# Mutational analysis of a minibinder for a Flavobacteriales transcription elongation factor

The target was a transcription elongation factor from Flavobacteriales.

Target sequence: MKRAEILLKIIEEQKKVIESLQQSVNQYKTESDMDEESTHDPEDFSHQTEAKDMQLRFEKTIKTAEQNLRFLENEKERSHEKIENGCLIETDKNFLFVGISVPIFKIEDKEVISFSEEAPVFENIRGKKVGEQVKIRDVSFVIQSFS

Starting minibinder, 72 residues: PSLLEYYLFLRKKGVVRAWLLFKDLAEDYLEKVPGEDISEEERREIEEIIRSEDEERLYEVLERHLERLRRR

This is the structural model for those sequences.
Amino acid sequence: MKRAEILLKIIEEQKKVIESLQQSVNQYKTESDMDEESTHDPEDFSHQTEAKDMQLRFEKTIKTAEQNLRFLENEKERSHEKIENGCLIETDKNFLFVGISVPIFKIEDKEVISFSEEAPVFENIRGKKVGEQVKIRDVSFVIQSFS
Amino acid sequence: PSLLEYYLFLRKKGVVRAWLLFKDLAEDYLEKVPGEDISEEERREIEEIIRSEDEERLYEVLERHLERLRRR
């Protein structure tokens, strides 16, 4: 499986995440506005504060997700000679991508598992070579290639 | 309902699956939950799941936890 093809799928998943966040913030804002209009208590500050807080969290998350999408777009034109941020790793059982976390999906019956640089799984695979074994969540894999 | 509960509702409906938001809301919940509502073992379990970025496990554990609280 070619790195470019798998990255395009990861990018598709990231775009779905962004779209779902945008839809979710719009739905939350609509439902929050309805509750606000029905309340008679103008001093119900805690409800207004929670609605605003959630909207800000959605907006902050969308901004970060868009930055992560830009990272992925740039990674299409790169390759990696060691296991580092942006590296795609093929094992005997799955694909592992280092950089950002998207929901798990399958390509040709292998799961694509993604995670950030901060995840413990990256510390477990950092510095390993082709042919070495890695254990993640009670499953062992053999590194077959990375790019 | 809390922000975490609203997120879990949307996730259950299949509307959203956004790790960055889920993590943020779960961490905020752990910071605010009263000590009598969560054991130290539960807290450590959830924190480890967040650190491992195991979204499906986090969803399972938090749904179970909140369901237990609703029944009291």
């Amino acid at each position: 499986m070619k790195r470019a093809e798998i990255l395009l799928k990861i990018i598709e998943e990231q775009k779905k995440v962004i779209e779902s966040l945008q839809q979710s913030v719009n739905q939350y804002k609509t439902e929050s506005d309805m509750d606000e209009e029905s309340t008679h208590d103008p001093e119900d500050f805690s409800h207004q504060t929670e609605a605003k807080d959630m909207q800000l969290r959605f907006e902050k998350t969308i901004k970060t997700a868009e930055q992560n999408l830009r990272f992925l777009e740039n990674e299409k034109e790169r390759s990696h000679e060691k296991i580092e941020n942006g590296c795609l790793i093929e094992t005997d059982k799955n694909f592992l991508f280092v950089g950002i976390s998207v929901p798990i999906f399958k390509i040709e019956d292998k799961e694509v598992i993604s995670f950030s640089e901060e995840a413990p799984v990256f510390e477990n695979i950092r510095g390993k070579k082709v042919g070495e074994q890695v254990k993640i969540r009670d499953v062992s894999f053999v590194i077959q290639s990375f790019s | 309902p809390s922000l975490l509960e609203y997120y879990l509702f949307l996730r259950k409906k299949g509307v959203v699956r956004a790790w960055l938001l889920f993590k943020d809301l779960a961490e905020d919940y752990l910071e605010k939950v009263p000590g009598e509502d969560i054991s130290e073992e539960e807290r450590r379990e959830i924190e480890e799941i967040i650190r491992s970025e195991d979204e499906e496990r986090l969803y399972e554990v938090l749904e179970r936890h909140l369901e237990r609280l609703r029944r009291r």

The target site combined a helical surface, including Leu21, Tyr28, Met54, Arg57, Phe58 and Thr61, with a mostly loop region that included Ser101, Pro103, Ser116 and Arg137. Whether a mutation strengthened or weakened binding was computed, as was every structure, and nothing was checked by measurement. Each step was made on the working design, the best sequence up to that point, and compared with it.

## 1. Leu3Pro/Tyr6His

Leu3Pro/Tyr6His, in the binder's first helix, was expected to enhance affinity. Pro3 rested against target Met54 as leucine had. His6 preserved the tyrosine's contacts with target Tyr28 and Met54 and added a hydrogen bond to Tyr28. A compact ring that both packs and hydrogen bonds may suit this spot, although the mutations were not separated. Both were carried forward.

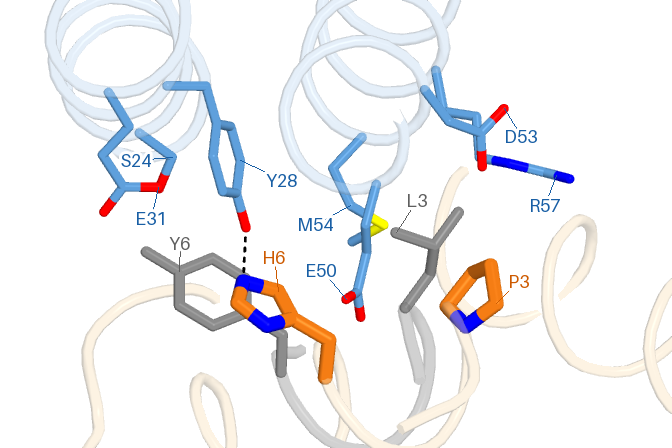
Leu3Pro/Tyr6His near target Tyr28, Met54 and Arg57, with old side chains in gray, new ones in orange and target residues in blue. In every panel, a dashed line is a polar contact in that particular model; a bond that most other predictions lack is treated as absent in the text.

## 2. Pro3Ser/Arg51Met

With Pro3Ser/Arg51Met, in the first and third helices, predicted binding was weaker. Ser3 kept the contact with target Met54 and gained a hydrogen bond to Glu50, while Met51 lay against target Pro120 as arginine had. These contacts did not explain the decline, and the pair was dropped.

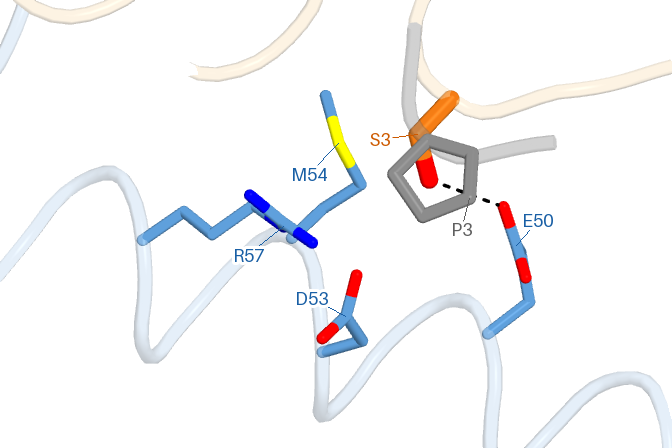
Pro3Ser beside target Glu50, Asp53, Met54 and Arg57.

## 3. Arg51Val/Glu53Lys

Arg51Val/Glu53Lys, in the third helix and the following loop, was strongly disfavored by the calculation and was discarded. Arg51 had contacted target Pro120, and Glu53 had hydrogen bonded to target Ser116 and its backbone. The variant could not be placed reliably on the target. Lysine cannot accept hydrogen bonds as a carboxylate does, which offered a plausible cause, but the valine may also have contributed.

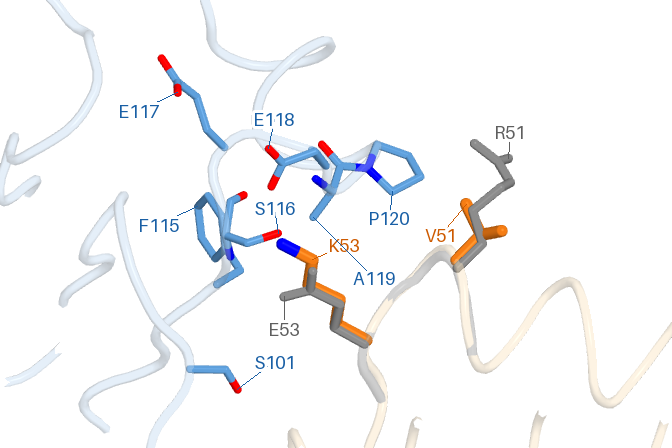
Arg51Val/Glu53Lys laid onto the earlier design's pose, near target Ser116, Ala119 and Pro120.

## 4. Ala18Asn/Asp37Glu

The variant with the loop mutations Ala18Asn/Asp37Glu was predicted to bind much more weakly. Asn18 still met target Leu21, and position 37 made no lasting contact with either side chain. Elsewhere, binder Pro3 lost target Met54, His6 lost its hydrogen bond to target Tyr28, and Val16 exchanged target Leu21 for Ser24. The larger, polar asparagine may have shifted the binder, though it was not tested alone. Neither mutation was kept.

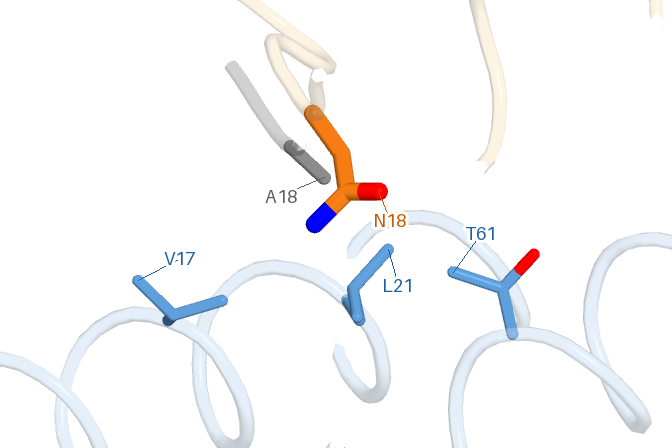
Ala18Asn near target Val17, Leu21 and Thr61.

## 5. Pro1Gln/Ser52Asp

The calculation favored Pro1Gln/Ser52Asp, at the N-terminus and in the third helix. Gln1 brushed target Glu50, whereas proline had no stable partner. Ser52 had only grazed target Pro120 and Arg137, and Asp52 formed a backbone hydrogen bond to Arg137. A negative charge near that arginine may also have helped, but the gain could not be assigned to either mutation. Both entered the working design.

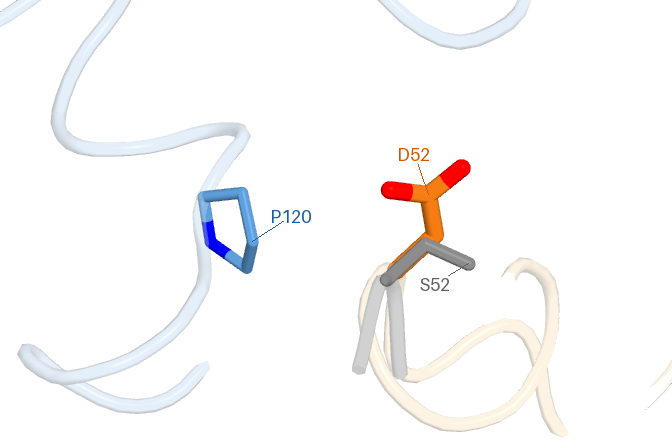
Ser52Asp beside target Pro120.

## 6. Lys12Arg

Lys12Arg, in the first helix, left predicted binding essentially unchanged. Neither side chain engaged the target consistently, and the positive charge was conserved, which probably explained the neutral result. Lys12 was retained.

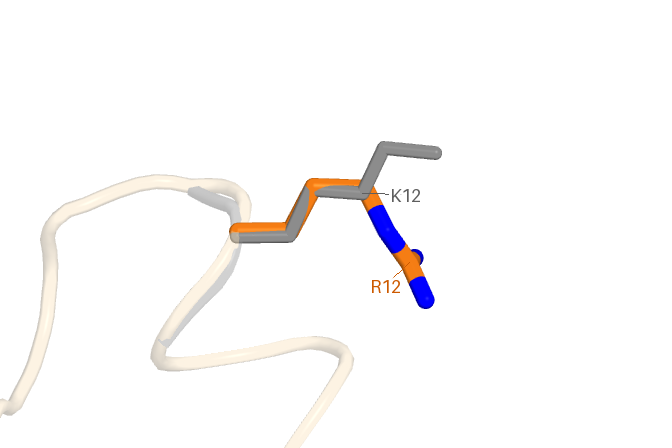
Lys12Arg, with no target residue close enough to be drawn.

## 7. Ala18Phe

Ala18Phe was expected to reduce affinity sharply. Alanine in this loop had contacted only target Leu21, whereas phenylalanine also reached Val17, Thr61 and Ala65. However, binder Leu21 lost target Arg57, and binder Glu53 lost a backbone hydrogen bond to target Arg137. Despite its added contacts, the ring was probably too bulky to fit without displacing other parts of the binder. It was not adopted.

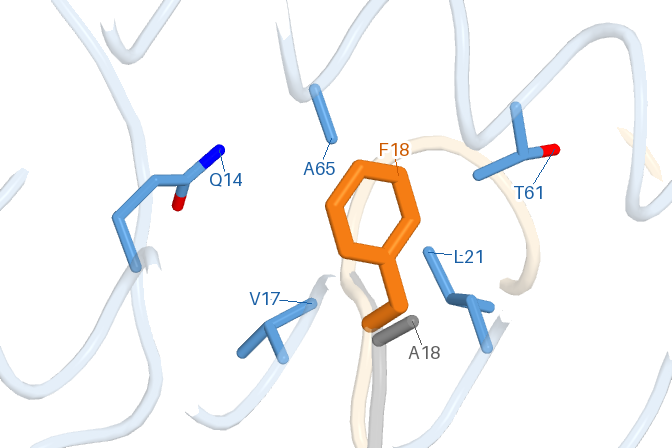
Ala18Phe among target Val17, Leu21, Thr61 and Ala65.

## 8. Val16Trp/Trp19Arg

Predicted binding was far weaker with Val16Trp/Trp19Arg, in the same loop and the start of the second helix. Val16 had packed against target Leu21, and Trp19 against target Ser101. No dependable binding arrangement emerged for the variant, so its contacts were unknown. Crowding at position 16 and replacement of an aromatic ring by a charge at 19 were both possible causes. The working design stayed as it was.

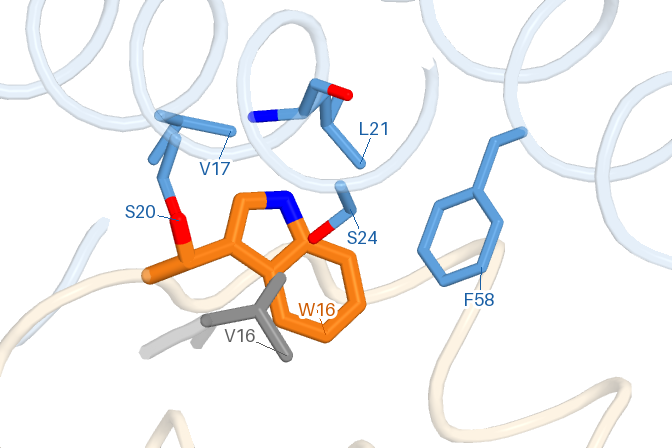
Val16Trp near target Ser20, Leu21, Ser24 and Phe58.

## 9. Ala18Ser/Leu25Val

The Ala18Ser/Leu25Val variant was predicted to bind more tightly and became the working design. Ser18 maintained the contact with target Leu21, while the shorter Val25, in the second helix, largely withdrew from target Arg57. Binder Leu20 gained a contact with target Thr61, and binder Glu56 with target Ile104. Neither mutation could be credited alone, but the comparison with asparagine and phenylalanine suggested that small size mattered more than polarity at position 18.

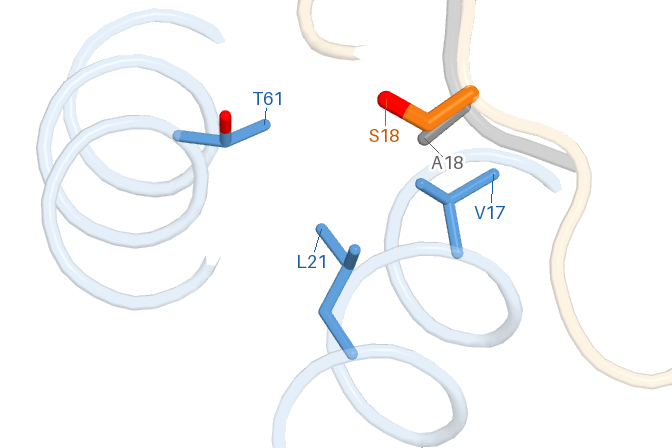
Ala18Ser beside target Val17, Leu21 and Thr61.

## 10. Leu20Glu

Leu20Glu, in the second helix, made little difference to expected affinity. Leucine had spanned target Thr61, Thr64 and Ala65, and glutamate retained only Thr64. The lost packing apparently contributed little, or was offset in a way the contacts did not reveal. Leu20 remained in place.

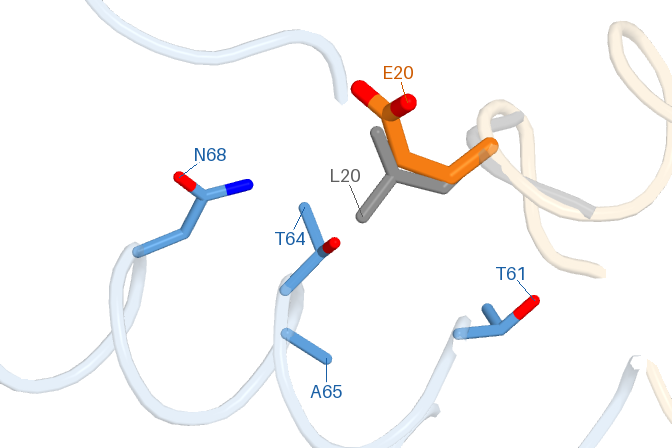
Leu20Glu facing target Thr61, Thr64, Ala65 and Asn68.

## 11. Val15Lys

The loop mutation Val15Lys was favored by the calculation and carried forward. Like valine, lysine only skimmed target Ser20 and Ser24. Elsewhere, binder Leu10 settled against target Tyr28 and Phe58, and binder Glu56 left target Ile104. The benefit may therefore have been indirect, arising from better seating of the first helix on these aromatic residues.

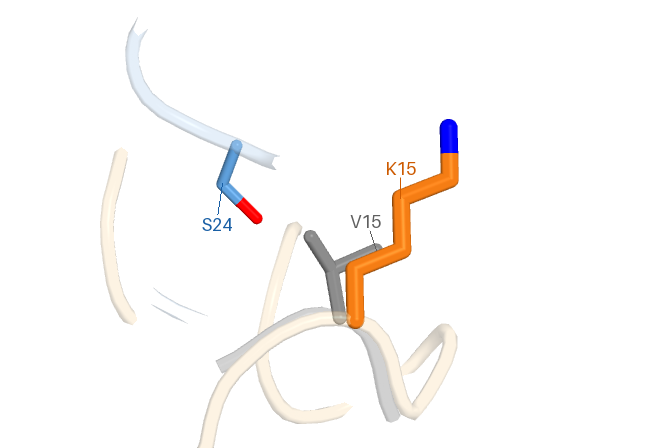
Val15Lys near target Ser24.

## 12. Leu21Tyr

Leu21Tyr, in the binder's second helix, was expected to reduce affinity greatly and was rejected. Tyrosine met the same target residues as leucine: Arg57, Phe58 and Thr61. However, binder Leu10 lost target Tyr28 and Phe58, and Gln1 lost the backbone hydrogen bond it had by then formed with target Glu50. The longer, rigid side chain may have levered the first helix away.

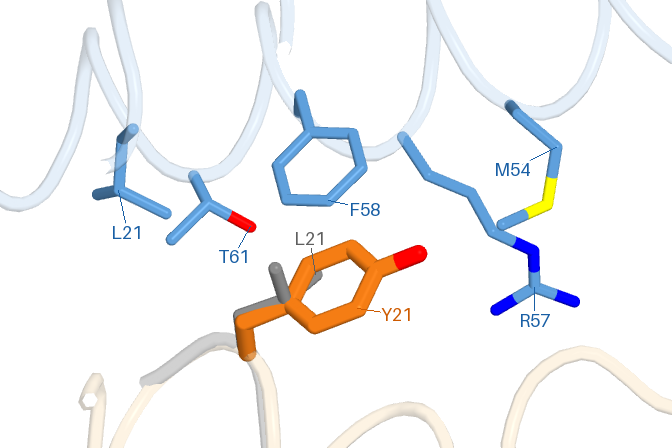
Binder Leu21Tyr among target Leu21, Met54, Arg57, Phe58 and Thr61.

## 13. Leu10Thr

With Leu10Thr in the first helix, the binder was predicted to bind far more weakly. Threonine lost leucine's contact with target Phe58 and scarcely reached Tyr28, and the bond from binder Gln1 to target Glu50 also disappeared. A short, polar side chain seemed unable to cover this aromatic patch, and Leu10 was kept.

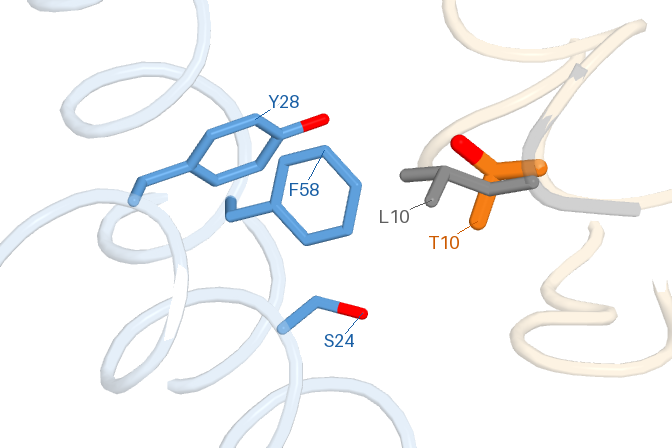
Leu10Thr facing target Ser24, Tyr28 and Phe58.

## 14. Glu53Gly

The calculation heavily disfavored the loop mutation Glu53Gly. Glutamate had nestled against target Phe115, Ser116 and Ala119 and hydrogen bonded to Ser116 and its backbone. Glycine held none of these contacts, and binder Val16 also lost target Leu21. This single mutation pointed to Glu53 as an anchor, consistent with step 3, although glycine's flexibility may have added to the cost. Glu53 was retained.

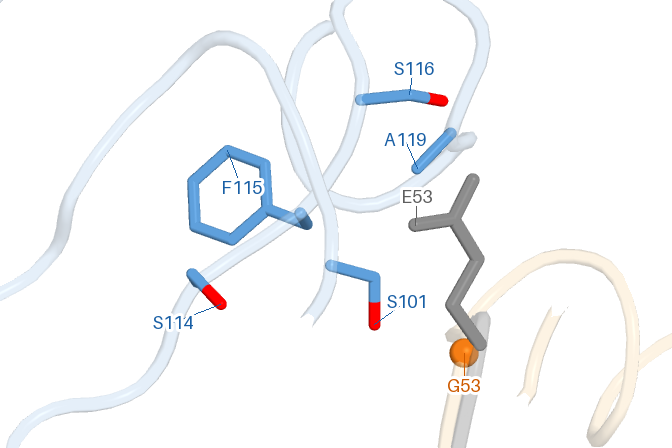
Glu53Gly beside target Phe115, Ser116 and Ala119.

## 15. Leu10Phe

Predicted binding was about the same with Leu10Phe. The ring preserved leucine's contacts with target Tyr28 and Phe58 and extended to Ser24 and Gln27. Together with the threonine result, this suggested that a sizeable hydrophobic side chain was needed here, but that reaching further added little. The mutation was not taken up.

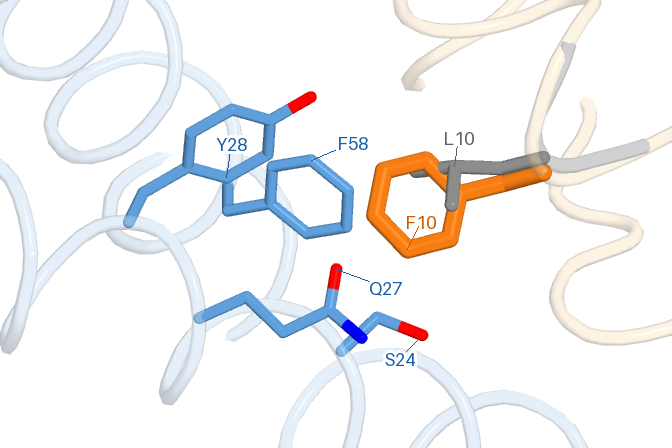
Leu10Phe near target Ser24, Gln27, Tyr28 and Phe58.

## 16. Leu20Tyr/Asp24Glu

Leu20Tyr/Asp24Glu, in the second helix, gave much weaker predicted binding and was discarded. Position 20 moved from target Thr61, Thr64 and Ala65 to target Val17 and Leu21. Glu24 kept aspartate's salt bridge to target Arg57, adding contact with Phe58 and a hydrogen bond to Thr61. Meanwhile, binder Gln1, Leu10 and Val16 lost their interactions with target Glu50, Phe58 and Leu21, respectively. One or both larger side chains appeared to have pushed the binder into a poorer position.

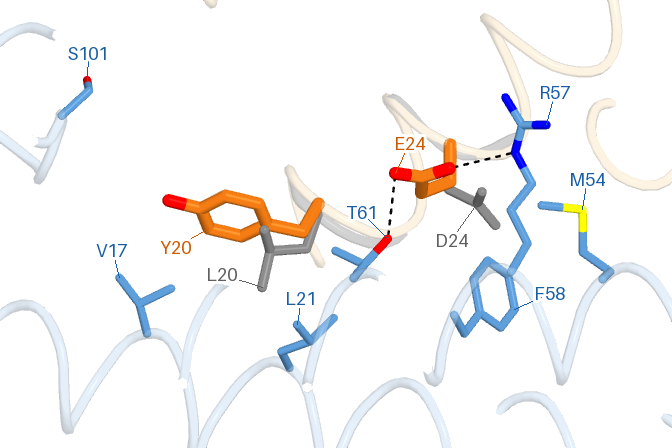
Leu20Tyr/Asp24Glu, with the old binder laid onto the new pose, near target Val17, Leu21, Arg57, Phe58 and Thr61.

## Final design and target preferences

The best design was the one reached in step 11. It carried Pro1Gln/Leu3Pro/Tyr6His/Val15Lys/Ala18Ser/Leu25Val/Ser52Asp, had a confidently modelled interface, and was predicted to bind far more tightly than the starting minibinder.

Final sequence: QSPLEHYLFLRKKGKVRSWLLFKDVAEDYLEKVPGEDISEEERREIEEIIRDEDEERLYEVLERHLERLRRR

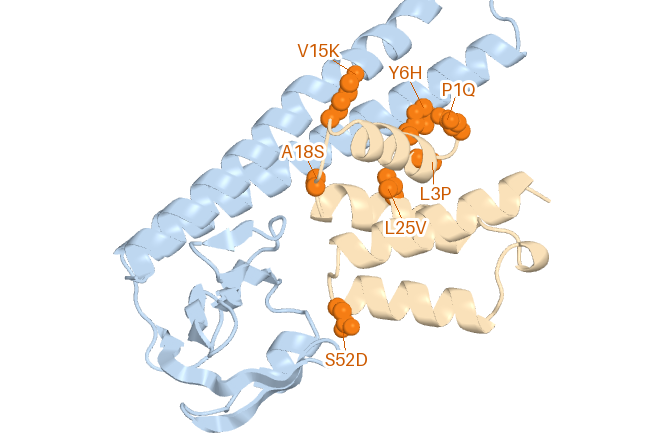
The final complex, with the target in pale blue, the binder in pale orange and side chains that differ from the start as orange spheres.

On the target's helical surface, the predictions favored leucine or phenylalanine at binder position 10 to cover target Tyr28 and Phe58, and leucine at 21 against target Arg57, Phe58 and Thr61. They preferred a small residue, alanine or serine, at 18 beside target Leu21, and lysine over valine at 15. Binder Pro3 and His6 were favored as a pair near target Met54 and Tyr28. Binder Asp24 and Asp28 formed salt bridges with target Arg57, although their contributions were not isolated.

In the target's loop region, the predictions favored glutamate at binder position 53, hydrogen bonded to target Ser116, with binder Asp52 and Asp54 engaging target Arg137. They argued against removing that glutamate, placing a short polar residue at 10, or adding aromatic bulk at 18 or 21, and against the pairs Val16Trp/Trp19Arg and Leu20Tyr/Asp24Glu. Overall, they favored side chains sized to keep both regions engaged over larger ones that gained local contacts at the expense of others.